Student: How does a small helical binder grip a surface that mixes greasy side chains, acidic groups and exposed backbone? The target is a thioesterase from Bacillota.

Target sequence: MDFTIKPNSQGEISEVVVLDNTAIKMGSGKSPVYATPALVALMENAAILACESQLPEGYNTVGIAINVKHLAATPIGLTVTAKATLVEQDRKKLSFKIEAFDDAGKVGEATHDRFIIESAPFLAKAEAKKDLKK

Starting binder: DDDDDDASEEEVRRAQLAFVRALMRYVRELRRRNPGNQLVYEMKFMLARMERRLVTSGPEAFTPDDFVAEMRLFVRVLRKFLQ

The two are predicted to dock like this:
Amino acid sequence: MDFTIKPNSQGEISEVVVLDNTAIKMGSGKSPVYATPALVALMENAAILACESQLPEGYNTVGIAINVKHLAATPIGLTVTAKATLVEQDRKKLSFKIEAFDDAGKVGEATHDRFIIESAPFLAKAEAKKDLKK
Amino acid sequence: DDDDDDASEEEVRRAQLAFVRALMRYVRELRRRNPGNQLVYEMKFMLARMERRLVTSGPEAFTPDDFVAEMRLFVRVLRKFLQ
């Protein structure tokens, strides 16, 4: 079943930089600044918010590509906000442009692709890989 | 004096977790009554993030002041929804 997401749908989400989401704590570097993996997750969450509220129960999306530039560091105590815009839909493939800002300005940008999936069959297919341990 | 600090920190942490979980139940009801509402989805993600941090991170990695800062972001979204 194909779903049409409203063109140019937008999503936005913020988080505070804390030790838990810094590079040193997440293991992606030694600096106590907002981690690139945390930025990637926040950007994905913004894209999810842009589209998943328009899907019926039993459906969600999965990320299949992200190209991120982390342009500036954000210290503990500041807030990072990601803003995603749906720029293209090709059947079940959703393409987003994403920007991120802290209190002082732009800190990142990304392009991101997500795929609409039915939650239960998708998980079952992934779980079937456990049979390879036999 | 300082022996009670760890127990007091643990009690605060448990109260924060209980409060977040109560808010998660409230937001679950909001989702039921407001299917497809984007602000309700955002609130759900923020609360899940706070719960995960309270469960998996130590108080040095996610402090009481950090919790208050995250809760302020959540309240801002809740106020938008209620307007």
């Amino acid at each position: 079943m194909d779903f049409t997401i409203k063109p140019n749908s937008q999503g936005e989400i913020s988080e505070v930089v804390v030790l838990d989401n810094t590079a040193i704590k997440m293991g992606s570097g030694k600096s106590p600044v907002y981690a690139t993996p945390a930025l990637v997750a926040l950007m994905e969450n913004a894209a999810i918010l842009a589209c998943e509220s328009q899907l019926p129960e039993g459906y969600n999306t999965v990320g299949i590509a992200i190209n991120v530039k982390h342009l500036a560091a954000t210290p503990i105590g500041l807030t990072v906000t990601a803003k995603a815009t749906l720029v293209e839909q090709d059947r079940k493939k959703l393409s987003f442009k994403i920007e991120a800002f802290d209190d002082a300005g732009k800190v990142g940008e990304a392009t991101h692709d997500r795929f609409i999936i039915e939650s239960a069959p998708f998980l079952a297919k992934a779980e079937a890989k456990k049979d390879l341990k036999k | 004096d300082d022996d009670d600090d760890d127990a007091s920190e643990e009690e605060v942490r448990r109260a924060q977790l209980a409060f977040v979980r109560a808010l998660m139940r409230y937001v679950r009801e909001l989702r039921r009554r407001n299917p497809g509402n984007q602000l309700v989805y955002e609130m759900k993600f923020m609360l899940a993030r706070m719960e995960r941090r309270l469960v998996t991170s130590g108080p040095e990695a996610f402090t009481p002041d950090d919790f208050v800062a995250e809760m302020r972001l959540f309240v801002r979204v809740l106020r938008k929804f209620l307007q």

Tutor: It has to bury the greasy parts while giving polar groups partners in exchange for the water they lose. Here its second and third helices, and the loop between them, face a target helix, strand and loop. Every structure and outcome we discuss is a computed prediction, with no laboratory measurement behind it. Each design makes one replacement in the template, the best binder so far.

Student: Is predicted binding lost with Tyr41→Lys?

Tutor: Yes, it declines sharply. Tyr41, on the binder's second helix, rests against the target's Glu52 and Ser53. Lysine might seem a good partner for that glutamate, but no reliable complex emerges. The position probably needs more nonpolar bulk than lysine offers.

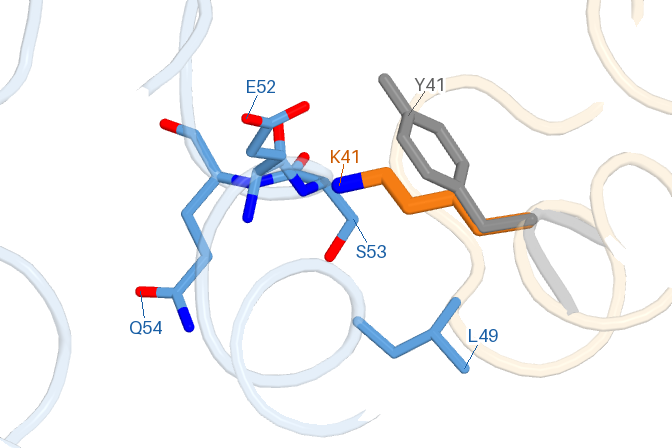
Tyr41→Lys overlaid on the template's pose near target Leu49, Glu52 and Ser53, with the old side chain gray, the new one orange and target residues blue. Each close-up shows one of several predicted models, with close polar atoms joined by dashes; some don't hold up in repeat predictions, and the text doesn't count them.

Student: Which direction does predicted binding move with Leu73→Asn?

Tutor: Steeply downward. Leu73, on the third helix, lies across the target's Ser14, Glu15, Val16 and Thr79. With asparagine the binder's placement becomes uncertain, perhaps because a polar amide is a poor cover for this strand surface.

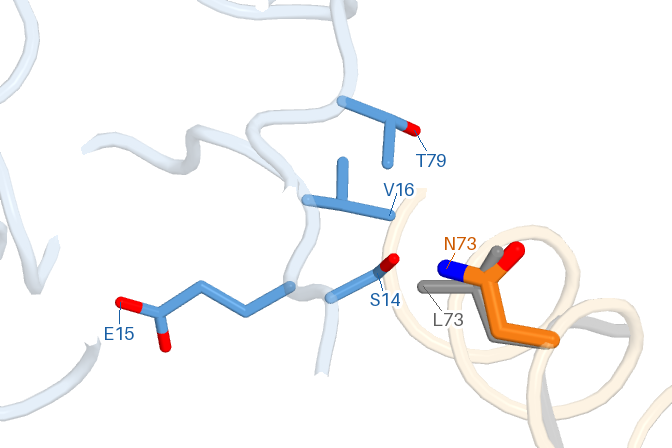
Leu73→Asn beside target Ser14, Glu15, Val16 and Thr79.

Student: Is Tyr41→Leu predicted to be beneficial, detrimental or neutral?

Tutor: Beneficial. The contact shifts from the target's Glu52 and Ser53 to its Leu49. Two leucines can meet without burying a polar group, which plausibly explains the gain. This design becomes the template.

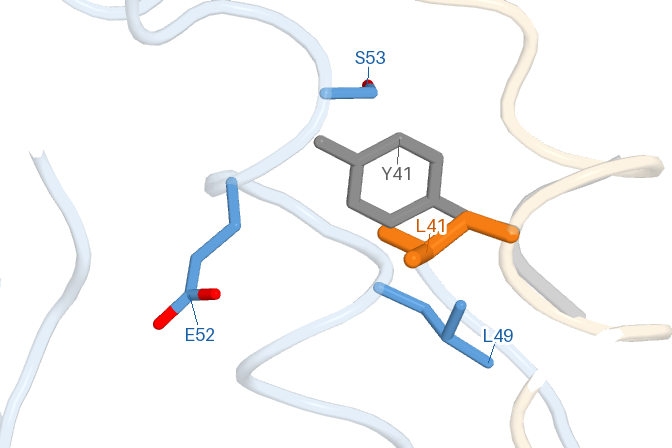
Tyr41→Leu beside target Leu49, Glu52 and Ser53.

Student: Would Arg53→His hurt how the binder sticks?

Tutor: No, the prediction shows no real effect. Arg53, on the second helix, forms salt bridges with the target's Glu15 and Asp20. Histidine gives up both but touches Asp20 and hydrogen-bonds to it, which apparently compensates. The template keeps arginine.

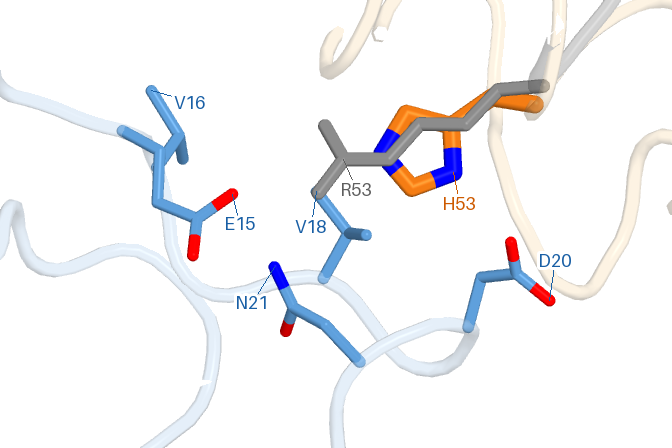
Arg53→His near target Glu15 and Asp20.

Student: Is the Leu73→Tyr version a better binder than the template?

Tutor: No, it is predicted to be far poorer. Leucine's fit against the target strand gives way to no convincing arrangement. Since asparagine also fares badly, I infer that this spot wants something both nonpolar and moderate in size.

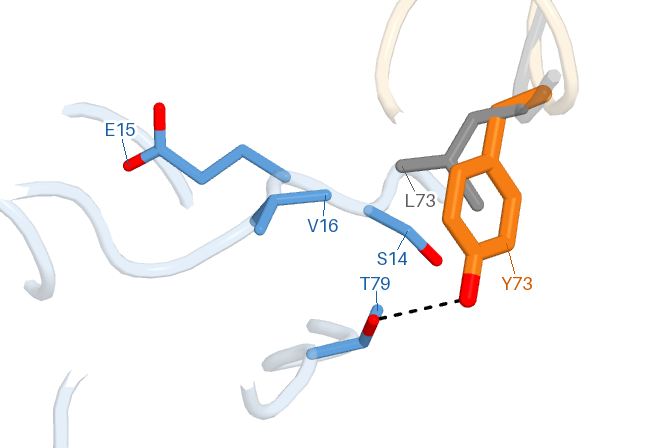
Leu73→Tyr beside target Ser14, Glu15, Val16 and Thr79.

Student: Is binding lost with Glu60→Arg?

Tutor: No, it is preserved in the prediction. Either residue in this binder loop only grazes the target's Leu19, so the reversed charge seems to have little to act on. The template keeps glutamate.

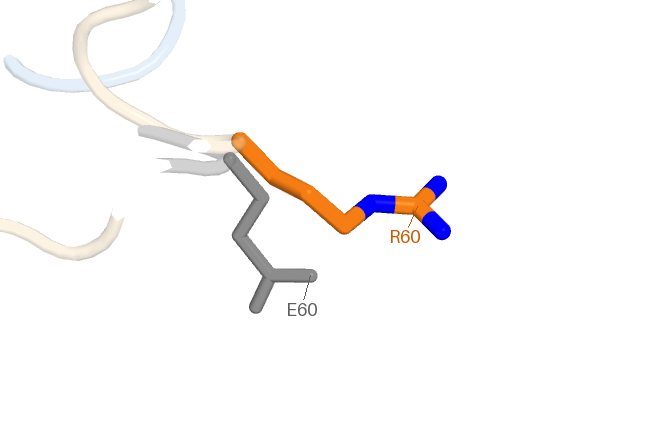
Glu60→Arg, with no target residue close enough to draw.

Student: Which way does Ser57→Trp move the prediction?

Tutor: Far downward. Ser57, in the binder's loop, hydrogen-bonds to the target's Asp20. Tryptophan also makes such a bond and leans on the target's Asp20 and Lys25, while contacts are added elsewhere too. These contacts don't explain the drop, though crowding charged groups with a large ring may be costly.

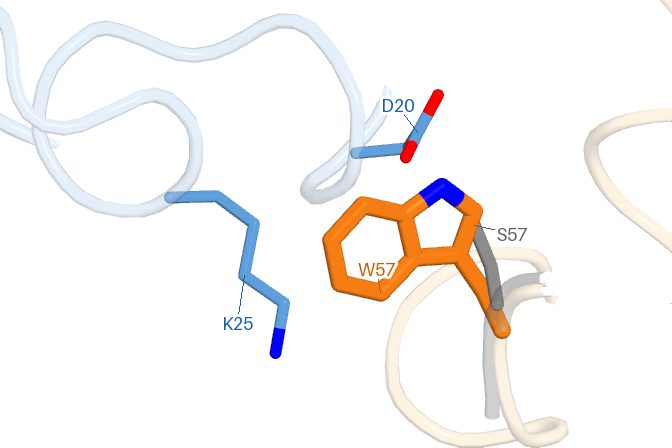
Ser57→Trp beside target Asp20 and Lys25.

Student: What label does the prediction give Ala61→Trp?

Tutor: Neutral. Ala61, in the same loop, touches the target's Asp20, and their backbones share a hydrogen bond. Tryptophan keeps that and reaches the target's Leu19 and Lys25, while binder Ser57 gains a hydrogen bond to Lys25. The extra contact brings no advantage, so alanine stays.

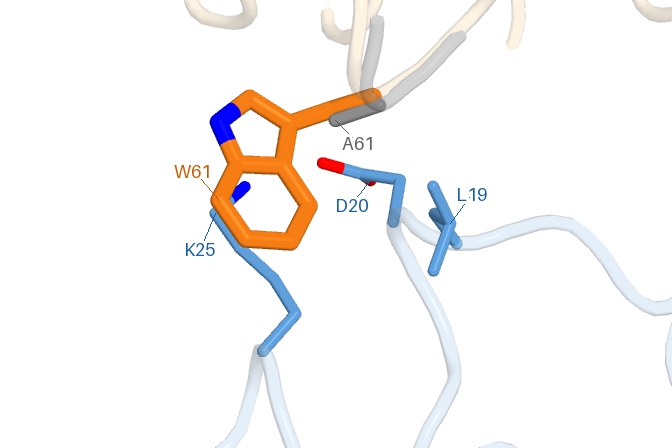
Ala61→Trp beside target Leu19, Asp20 and Lys25.

Student: Would Ala61→Leu hurt?

Tutor: No, it likely has no real effect. Leucine also extends to the target's Leu19 and Lys25 and retains the backbone bond to Asp20. The template is unchanged.

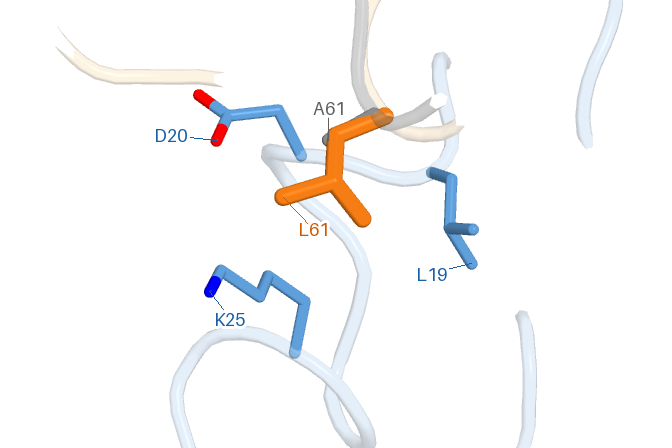
Ala61→Leu beside target Leu19, Asp20 and Lys25.

Student: Does Glu42→Ile make a better binder?

Tutor: No, a much poorer one by prediction. Glu42, on the second helix, lies against the target's Ile13 and Leu49. Those greasy neighbours might seem to invite isoleucine, yet the complex no longer settles into a dependable pose. The contacts leave the reason open.

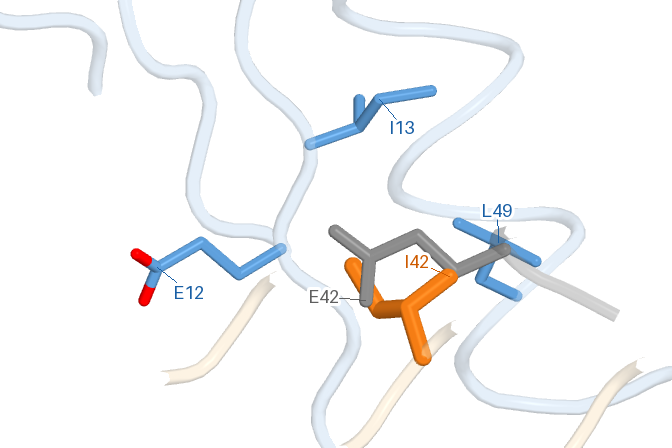
Glu42→Ile near target Glu12, Ile13 and Leu49.

Student: Is binding lost with Ala61→Ser?

Tutor: No, it is expected to hold, and the template stays. Serine touches the target's Leu19 and Asp20 and hydrogen-bonds to its Lys25. The backbone bond to Asp20 survives every replacement here, which suggests that it matters more than the side chain.

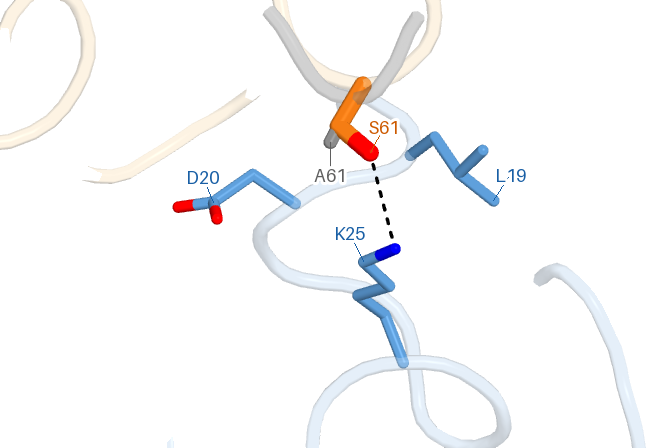
Ala61→Ser beside target Leu19, Asp20 and Lys25.

Student: Where does predicted binding go with Glu42→Tyr?

Tutor: Sharply downward, again without a trustworthy pose. Glutamate may suit this spot because its flexible stem can touch the target's Ile13 and Leu49 while its charged tip stays in water. Neither isoleucine nor tyrosine offers that combination.

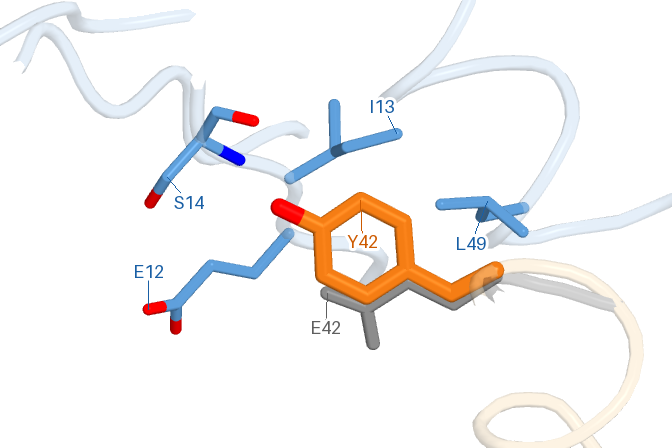
Glu42→Tyr overlaid on the template's pose near target Glu12, Ile13, Ser14 and Leu49.

Student: Choose one predicted label for Phe45→Ile.

Tutor: Beneficial. Phe45, on the second helix, meets the target's Ile13, Asn45, Ile48 and Leu49. Isoleucine lets go of Ile48 but keeps the rest, and binder Leu41 now also reaches the target's Glu52 and Ser53. The smaller side chain may let the helices seat together better. This becomes the template, carrying Leu41 and Ile45.

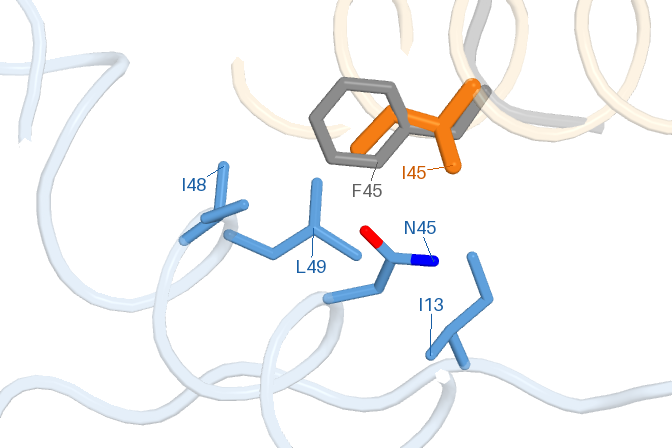
Phe45→Ile beside target Ile13, Asn45, Ile48 and Leu49.

Student: Would Met46→His hurt?

Tutor: No, little change is predicted. Met46, on the second helix, only brushes the target's Ile13 and Ser14. Histidine engages Ile13 more fully, and binder Gln38 gains a hydrogen bond to the target's Leu49 backbone, but binder Leu41, Glu42 and Leu73 each lose some contact. The trade looks even, and methionine stays.

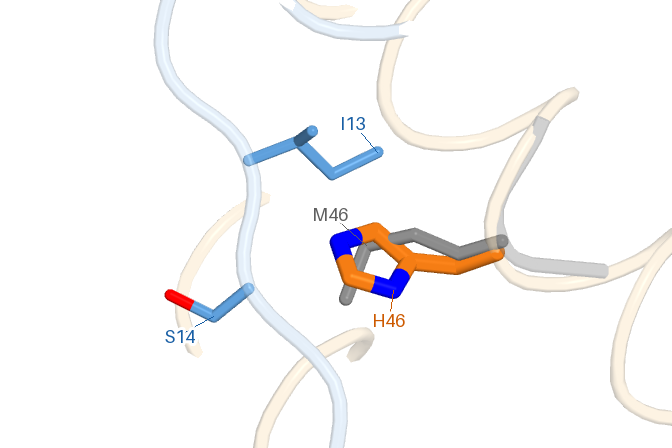
Met46→His beside target Ile13 and Ser14.

Student: Does Ala48→Asn improve on the template?

Tutor: No, they are predicted to be on par, so alanine stays. Neither residue at this second-helix position makes lasting contact with the target. Binder Leu41 slips off the target's Ser53, at no evident cost.

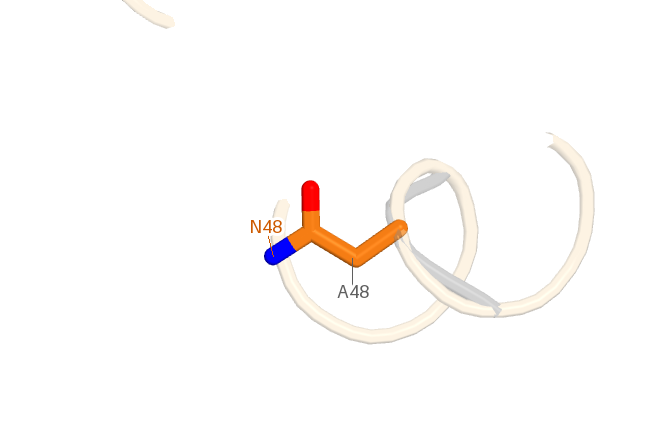
Ala48→Asn, with no target residue close enough to draw.

Student: Is binding lost with Glu60→Ala?

Tutor: Yes, predicted binding falls a long way. Alanine skims the target's Leu19 just as glutamate does, and binder Gln38 even gains a hydrogen bond, so the contacts offer no explanation. Since arginine is tolerated, the binder's loop may need a long, polar residue here, whatever its charge.

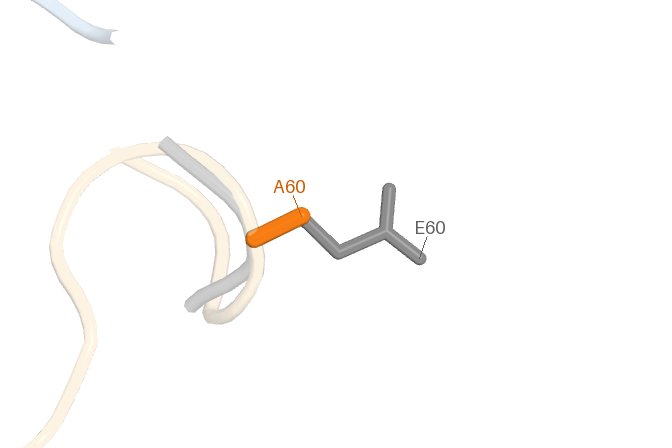
Glu60→Ala, with no target residue close enough to draw.

Student: Which direction does predicted binding take with Phe62→Arg?

Tutor: Strongly downward. Phe62, in the binder's loop, covers the target's Val18, whereas arginine finds no stable partner. Binder Met46 gains contact with the target's Ile13, but Arg49 loses its hydrogen bond to the target's Ser14 backbone, and Arg53 and Ala61 lose their bonds to the target's Asp20. The ring probably anchors this whole polar network.

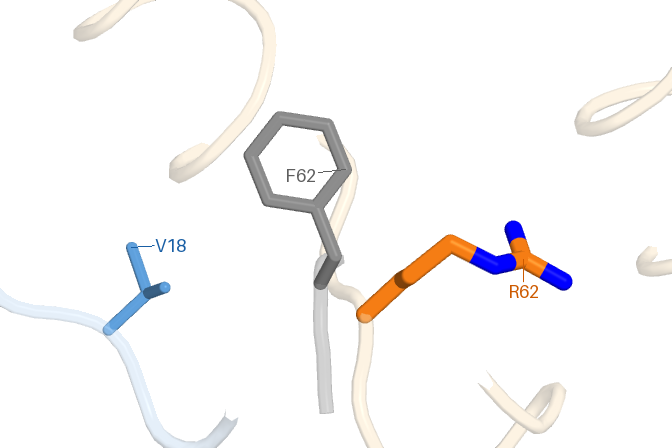
Phe62→Arg beside target Val18.

Student: Beneficial, detrimental or neutral: what is predicted for Glu70→Lys?

Tutor: Highly detrimental. Glu70, on the third helix, sits near the target's Glu15, so reversing its charge looks attractive. But it also touches Glu15 and Val16 and hydrogen-bonds to the Val16 backbone. Lysine's side chain cannot accept a hydrogen bond from a backbone NH, which may be why no credible complex forms.

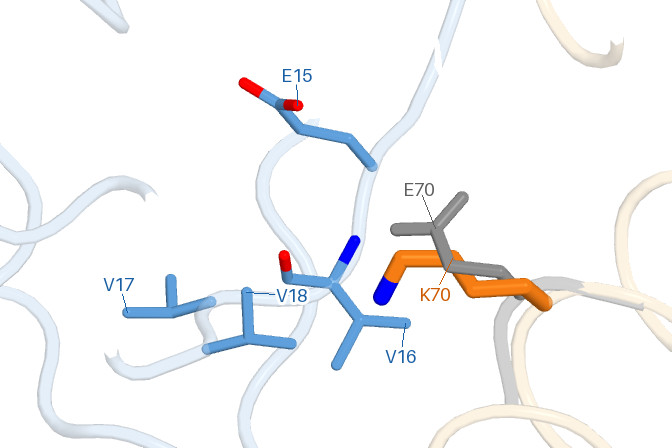
Glu70→Lys overlaid on the template's pose near target Glu15, Val16, Val17 and Val18.

Student: Which design is best overall?

Tutor: The one with Tyr41→Leu and Phe45→Ile. It is predicted to bind better than the starting design, with a confidently modelled interface.

Final binder: DDDDDDASEEEVRRAQLAFVRALMRYVRELRRRNPGNQLVLEMKIMLARMERRLVTSGPEAFTPDDFVAEMRLFVRVLRKFLQ

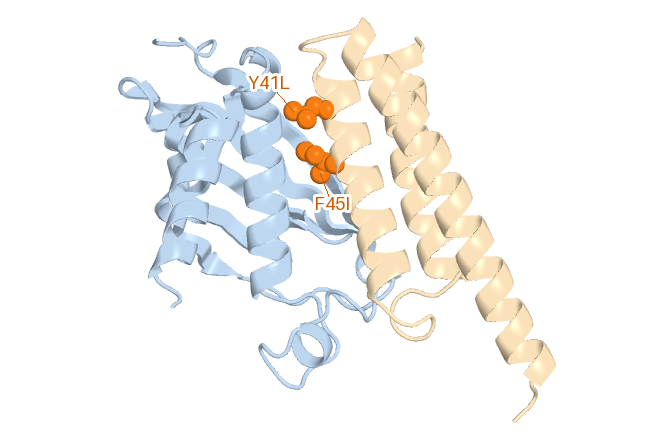
The final complex, with the target pale blue, the binder pale orange and the changed side chains, Leu41 and Ile45, as orange spheres.

Student: So what does this target want from a binder?

Tutor: The predictions favor medium-sized aliphatic side chains at binder positions 41 and 45, against the target's Leu49 and Ile13, along with leucine at 73 on the target strand and phenylalanine at 62 over its Val18.

Around those, they favor keeping the binder's polar contacts: Glu70 to the target's Val16 backbone, Arg49 to its Ser14 and Glu15, and Ser57, the backbone of 61 and arginine or histidine at 53 to its Asp20. Glutamate is preferred at binder position 42, and a long polar residue at 60. Positions 46, 48 and 61 accept the replacements tried, without gain.

They disfavor positive charge at binder positions 41, 62 and 70, asparagine or tyrosine at 73, isoleucine or tyrosine at 42, tryptophan at 57 and alanine at 60. On this surface, a close fit appears to count for more than added bulk or a tempting opposite charge.